Interviewer: The target is a DUF4258 domain-containing protein from Acetobacteraceae: MPHDAERRRLQNAITQGARIVWTAHAKERSQERHISKLIAERVLRRGNIDQIEAPLNGDEAWRVVGTDNDGRRIGVVVTLKDDVCIIRIITVMALR

The starting nanobody, numbered sequentially, is: QVQLQESGGGLVQAGGSLRLSCAASGRTSSIATSGWFRQAPGKEREFVATVFRLDTEPVYADFVKGRFTLSRDNAKNMVYLQMNSLKPEDTAVYYCGASSSYGDPRSVSYFQYWGQGTQVTVSS

Co-folded model of the target and the binder:
Amino acid sequence: MPHDAERRRLQNAITQGARIVWTAHAKERSQERHISKLIAERVLRRGNIDQIEAPLNGDEAWRVVGTDNDGRRIGVVVTLKDDVCIIRIITVMALR
Amino acid sequence: QVQLQESGGGLVQAGGSLRLSCAASGRTSSIATSGWFRQAPGKEREFVATVFRLDTEPVYADFVKGRFTLSRDNAKNMVYLQMNSLKPEDTAVYYCGASSSYGDPRSVSYFQYWGQGTQVTVSS
Repeated sequence: MPHDAERRRLQNAITQGARIVWTAHAKERSQERHISKLIAERVLRRGNIDQIEAPLNGDEAWRVVGTDNDGRRIGVVVTLKDDVCIIRIITVMALR
Repeated sequence: QVQLQESGGGLVQAGGSLRLSCAASGRTSSIATSGWFRQAPGKEREFVATVFRLDTEPVYADFVKGRFTLSRDNAKNMVYLQMNSLKPEDTAVYYCGASSSYGDPRSVSYFQYWGQGTQVTVSS
């Protein structure tokens, strides 16, 4: 599985009680695209990582992919702070 | 370590169209967010349209109202702004901006890299 180490790191952070923080932009996209917080957070728990960006001077970002209750493919982009148990949801999207 | 170069500005009559291009070079893999801002004389630089690399849909300023379309070609490290139905109030220097941060895509303060700007002048 691609990005399996990153997926395990994300799942471990969630299991250890990492706080999930939604940016204002992610909240807007959630409403616009009708992707509830519950569905997005389920995708974080159960989904696979399909893309990683690791800019040298910026935050590493992971796109986690899963499905909603209707089978629509959902992407959730998060960043993790290294020594802080915070998962920031940057945006959510419907995938084709 | 990221360089941005705009092109496509010019003089156009109201109702006309222009297509701006932004070429990124250098460590382009560090770019998380990119897009367009503008600055009219006597005003601060303002958000026009930006996009996260990992999100397929751009965000637009309210004044765009469907007139402008941001698109990108990640393989070529290009970002475009198609501007239609131009108005005299769209007259400004248009800047390509980029950020390695996933902060607020509407905020000038989250963008570290800037091009030199390209002048767009819309005559009435």

Every structure here is computed, and every binding effect is a prediction rather than a measurement.

Weaker or stronger: the binder with T56P?

Designer: Stronger, by prediction, so the change is kept. Neither threonine nor proline makes steady contact with the target from this position in the binder's CDR2 loop. Proline restricts the backbone, so it may help hold its neighbors in a binding shape.

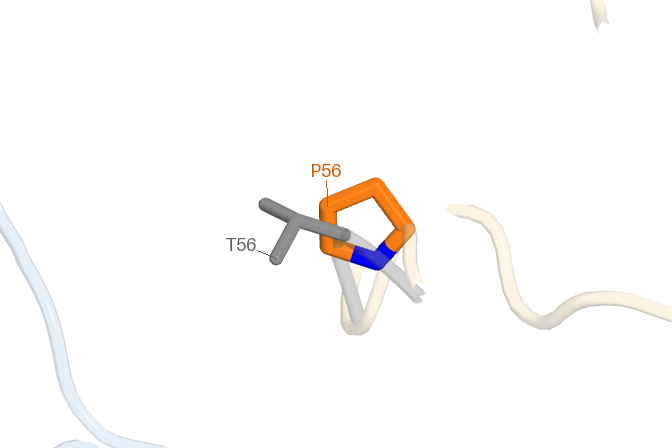
T56P has no target residue near enough to draw; close-ups show the old side chain in gray, the new in orange and target residues in blue. Here and below, any dashes link polar atoms that lie close in one sampled model; some don't hold up in repeat predictions, and the text doesn't count them.

Interviewer: True or false: Y102W would cost the binder some binding.

Designer: False; predicted binding is about the same, and the change is not kept. In CDR3, tyrosine rests against target A61 and I90. The larger tryptophan also reaches target E53, P55 and T79 and hydrogen-bonds to the D59 backbone. However, binder F52 loses contact with target T91, and binder P58 loses its backbone hydrogen bond to target R29, perhaps offsetting the gain.

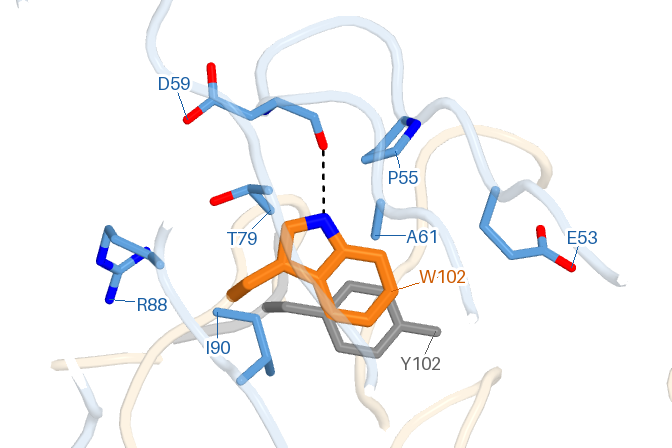
Y102W is shown with target E53, P55, D59, A61, T79 and I90.

Interviewer: True or false: I31T/F52Y/E57Y strengthens binding.

Designer: True, modeled binding improves, and all three carry forward. In CDR2, Y57 gives up glutamate's salt bridge to target R33 but still lies against it, adding contact with target M93 and a hydrogen bond to the A94 backbone. Binder Y52 keeps phenylalanine's contacts with target H25, I90 and T91, while T31 in CDR1 only grazes target E53. Binder L54 gains a backbone hydrogen bond to target R63. No single change can be given the credit.

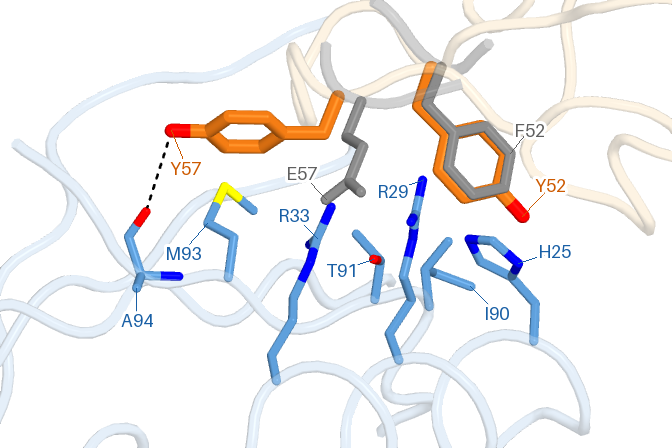
E57Y and F52Y are shown with target H25, R33, I90, T91, M93 and A94.

Interviewer: Is binding preserved, improved, or reduced following Y102W on this background?

Designer: Improved, in the prediction, and it is kept. Tryptophan again spreads beyond tyrosine's patch and hydrogen-bonds to the backbone of target D59, now also packing against that residue. This time nothing is lost elsewhere, which suggests that the larger ring pays off when the surrounding interface accommodates it.

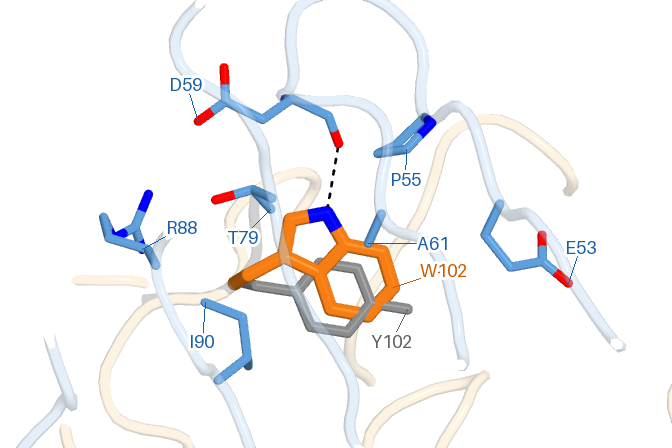
Y102W appears among target E53, P55, D59, A61, T79 and I90.

Interviewer: Is the Y110N variant a stronger binder than the best design so far?

Designer: Yes, it is predicted to be stronger, and N110 stays. Neither side chain at this CDR3 position touches the target steadily, so the contacts do not explain the gain.

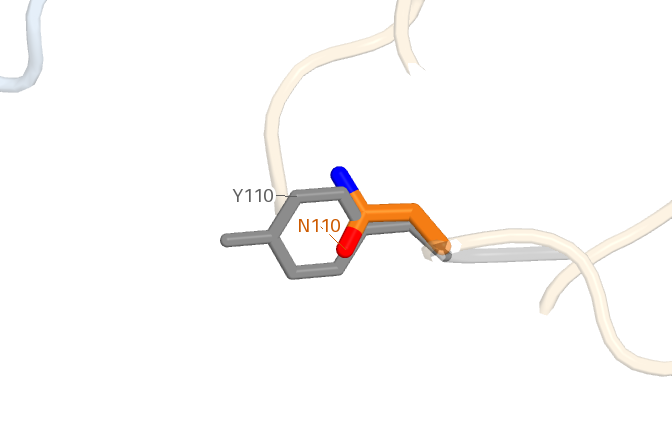
Y110N is shown with no target residue close enough to draw.

Interviewer: Weaker or stronger: the binder with P58E/W102Y?

Designer: Much weaker, as modeled, so both are dropped. Tyrosine at 102 retreats to target A61 and I90, losing tryptophan's broad coverage and hydrogen bond. In CDR2, E58 lacks proline's backbone hydrogen bond to target R29, and binder D55 and Y57 lose their bonds to that arginine too. Either change could contribute.

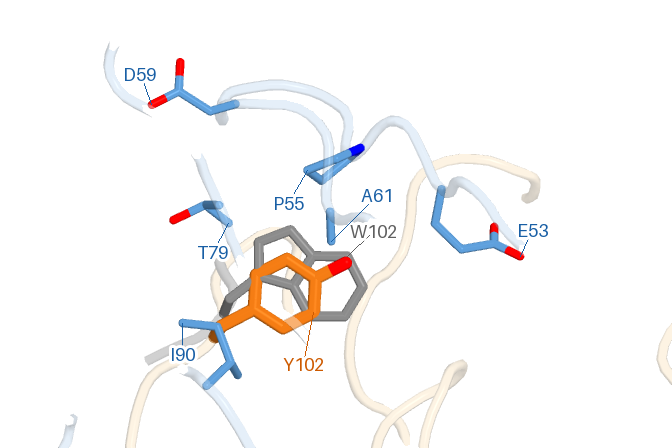
W102Y is shown with target E53, P55, D59, A61, T79 and I90.

Interviewer: True or false: Y57D/W102Y would cost the binder some binding.

Designer: True, a large loss is predicted, and neither is kept. Binder D57 forms salt bridges with target R29 and R33 but gives up M93 and A94. Binder Y102 hydrogen-bonds to target E53 but loses P55 and D59. The new polar bonds apparently cannot replace what the larger side chains provide.

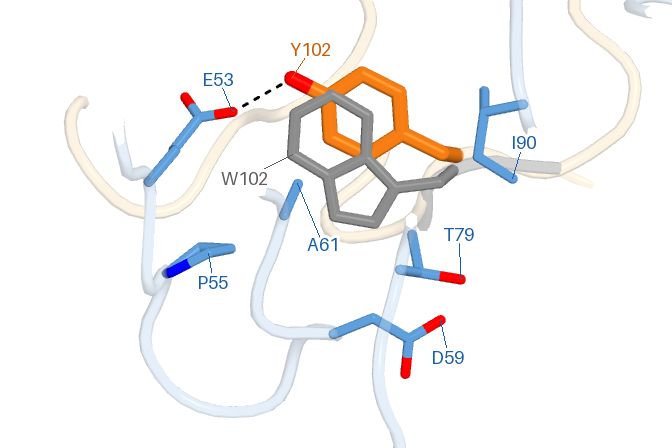
W102Y appears beside target E53, P55, D59, A61, T79 and I90.

Interviewer: True or false: R53K/V59S/P105G strengthens binding.

Designer: False; computed binding gets weaker, and the variant is set aside. In CDR2, K53 still touches target E53 but lacks arginine's salt bridge, and S59, like valine, only brushes target H25 and R29. In CDR3, glycine removes the proline ring that rests on target H25. Binder W102 also stops packing against target D59, and new contacts from binder A32 and S100 seem not to compensate.

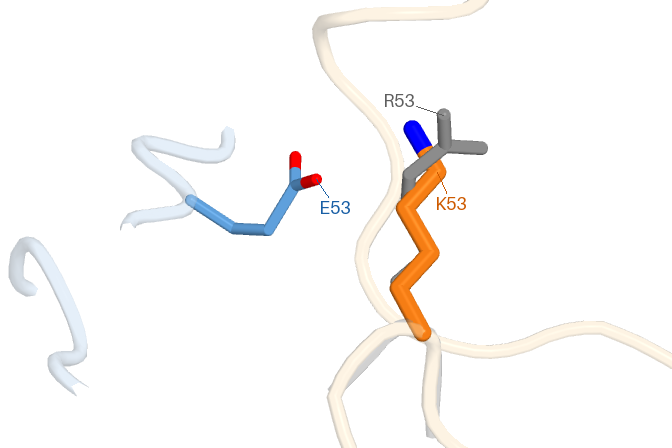
R53K is shown with target E53.

Interviewer: Is binding preserved, improved, or reduced following L54K/P58D/V59N?

Designer: Sharply reduced, by prediction, so none is kept. No reliable bound arrangement emerges, leaving the new contacts unknown. Binder L54 normally nestles among target Q51, E53, A61 and V77, where a charged lysine may be hard to bury. The other two CDR2 changes, near target R29, could also matter.

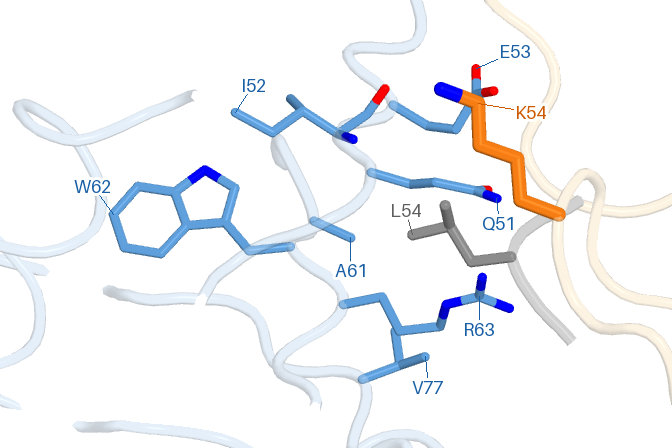
L54K, with the variant laid onto the earlier design's pose, is shown with target Q51, E53, A61, R63 and V77.

Interviewer: Is the L54Y/Y57V/R106Y variant a stronger binder than the best design so far?

Designer: No, it is predicted to be far weaker and is discarded. Its placement on the target is uncertain. Tyrosine may crowd leucine's site, valine may be too short to reach target M93 and A94, and Y106 in CDR3 cannot form arginine's salt bridge with target E28. Their effects cannot be separated here.

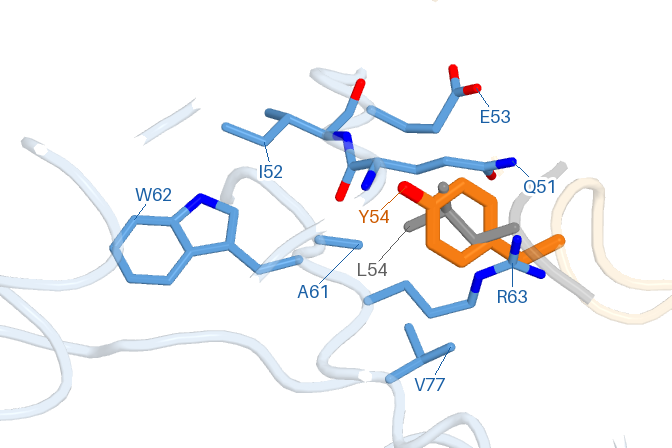
L54Y is shown with target Q51, E53, A61, R63 and V77.

Interviewer: Weaker or stronger: the binder with W102E?

Designer: Far weaker in the model, so tryptophan stays. Glutamate makes a salt bridge with target R88 and a hydrogen bond to T79, but abandons target E53, P55, D59 and A61. CDR2 also loses its bonds to target R29. This lone change suggests that the site rewards a broad aromatic surface more than a matched charge.

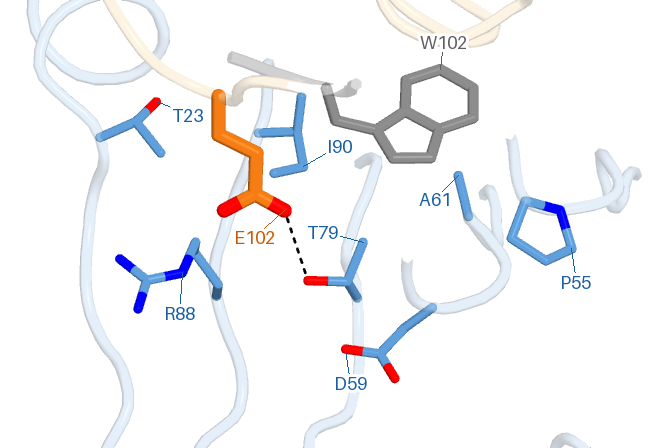
W102E is shown with target P55, D59, A61, T79, R88 and I90.

Interviewer: True or false: P56S would cost the binder some binding.

Designer: True, predicted binding falls, and proline remains. Both residues only skim target R63 and M93, so contacts offer no explanation. Proline outperforming both threonine and serine fits the idea that it steadies CDR2.

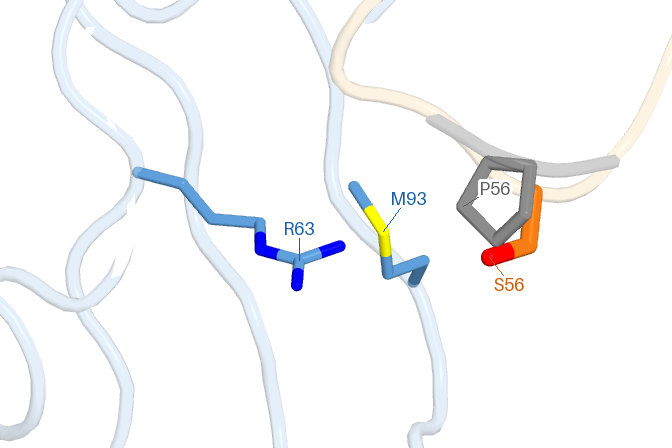
P56S is shown with target R63 and M93.

Interviewer: True or false: P58R strengthens binding.

Designer: False; binding is expected to weaken, and the change is dropped. Target R29 loses its hydrogen bonds to the binder backbone at 57 and 58, along with its salt bridge to binder D55. The same losses appear in the variant containing P58E, so removing proline's constraint is a likelier cause than the sign of the charge.

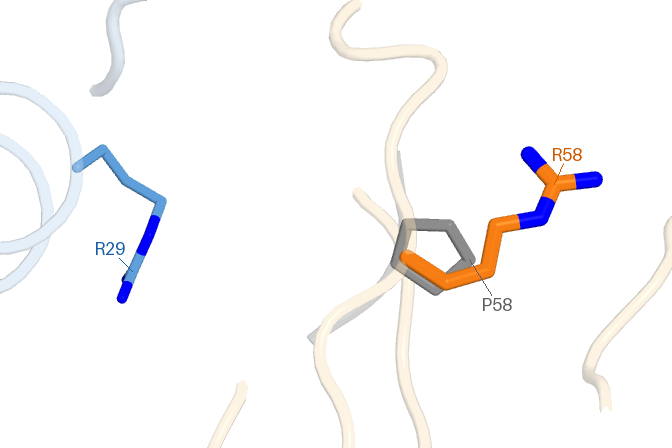
P58R is shown with target R29.

Interviewer: Is binding preserved, improved, or reduced following R53V/R106I?

Designer: Improved, as computed, and both carry forward. The salt bridges to target E53 and E28 disappear: V53 still leans on E53, while I106 has no steady partner. Binder D55, Y57 and P58 also lose their bonds to target R29. In exchange, binder P56 meets target L95, binder V59 settles against target R29, and binder Y57 gains a backbone hydrogen bond to target R33. CDR2 may be seating better, though neither change is isolated.

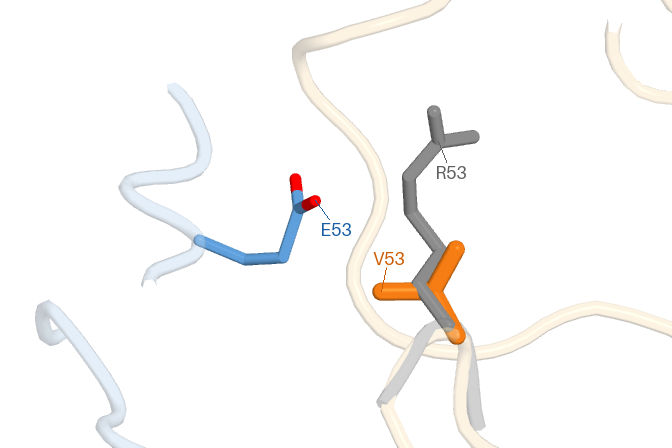
R53V is shown with target E53.

Interviewer: Is the P56R/P105Q variant a stronger binder than the best design so far?

Designer: No, the prediction is much weaker, so both prolines stay. Binder R56 extends from target L95 to A94 and R96 and forms a backbone hydrogen bond with A94, while binder Q105 still touches target H25. But the binder sits differently, so these local gains may come at the expense of the overall fit.

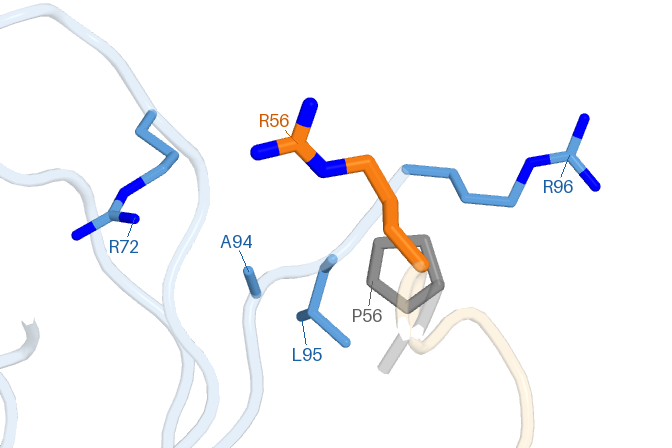
P56R, with the old binder laid onto the new pose, is shown with target R72, A94, L95 and R96.

Interviewer: Weaker or stronger: the binder with Y52F/L54F/W102Y?

Designer: Far weaker, by prediction, and it is rejected. There is no dependable pose from which to read contacts. The changes look conservative, yet phenylalanine may be too bulky for leucine's place by target A61 and V77, and tyrosine at 102 covers less than tryptophan in earlier variants. The role of the hydroxyl at 52 remains unresolved.

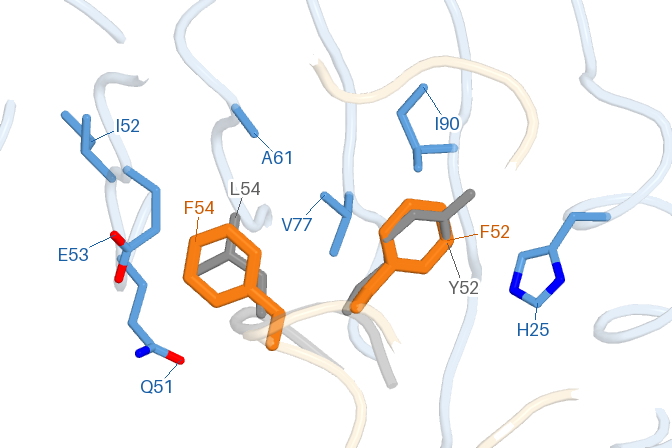
L54F and Y52F are shown with target H25, Q51, E53, A61, V77 and I90.

Interviewer: True or false: Y52P/P58F/V59T would cost the binder some binding.

Designer: True, the modeled loss is large, and none is kept. Again the binder cannot be placed reliably. Proline at 52 removes the aromatic ring lying against target H25, I90 and T91, and threonine adds polarity where valine meets target H25 and R29. Binder P58 hardly contacts target R33, but removing one proline while adding another may reshape CDR2.

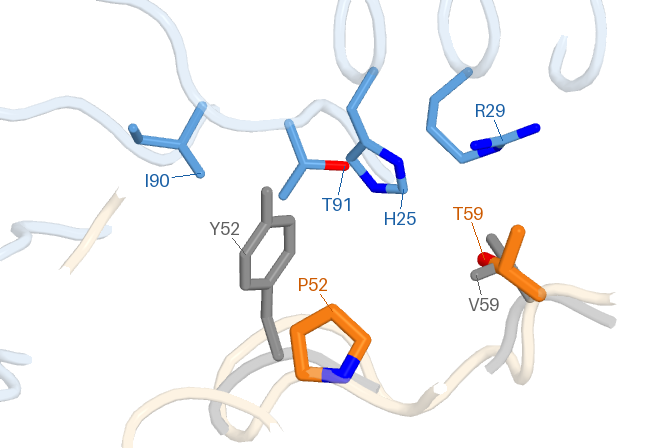
Y52P and V59T are shown with target H25, R29, I90 and T91.

Interviewer: True or false: L54V strengthens binding.

Designer: False; predicted binding gets much weaker, so leucine stays. Valine keeps target E53, V77 and the backbone hydrogen bond to R63, but no longer reaches Q51 or A61. Binder W102 stops packing against target D59, although new contacts form along that target loop. Hydrophobicity alone seems insufficient here without leucine's length and shape.

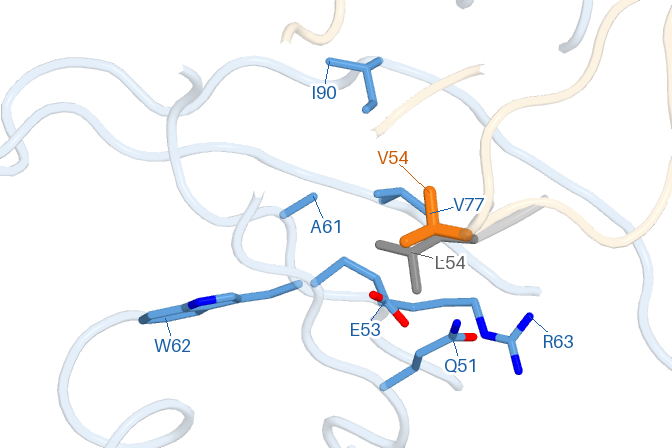
L54V is shown with target Q51, E53, A61, R63 and V77.

Interviewer: Which design is best overall?

Designer: The one carrying I31T/F52Y/R53V/T56P/E57Y/Y102W/R106I/Y110N. It is predicted to bind far better than the start, with a confidently modeled interface: QVQLQESGGGLVQAGGSLRLSCAASGRTSSTATSGWFRQAPGKEREFVATVYVLDPYPVYADFVKGRFTLSRDNAKNMVYLQMNSLKPEDTAVYYCGASSSWGDPISVSNFQYWGQGTQVTVSS

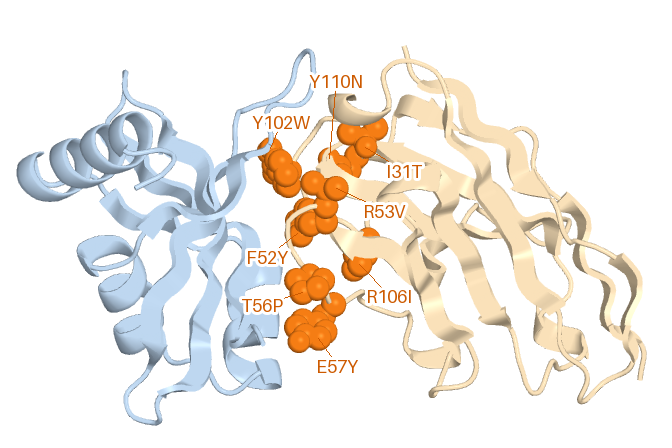
The final complex shows the target in pale blue and the binder in pale orange, with side chains that differ from the start as orange spheres.

Interviewer: What does this target want from a binder?

Designer: The predictions favor close packing by CDR2 and by W102 in CDR3. They prefer leucine at binder 54, against target Q51, E53, A61 and V77, and tryptophan at 102, spanning from the target's P55 and D59 to T79 and I90. The best design also has tyrosines at 52 and 57, on target H25 and I90 and on R33 and M93 respectively, though these arrive together. Binder D55, never varied, pairs its negative charge with target R33 and hydrogen-bonds to T91. The binder's small nonpolar V53, V59 and P105 add packing, and prolines at 56 and 58 appear to support the loop's shape.

The predictions argue against shortening L54, putting glutamate or tyrosine at 102, or replacing those CDR2 prolines. Aromatic or charged residues at 54 also fare badly, though only seen alongside other changes. Across these variants, trading packing for extra salt bridges is disfavored.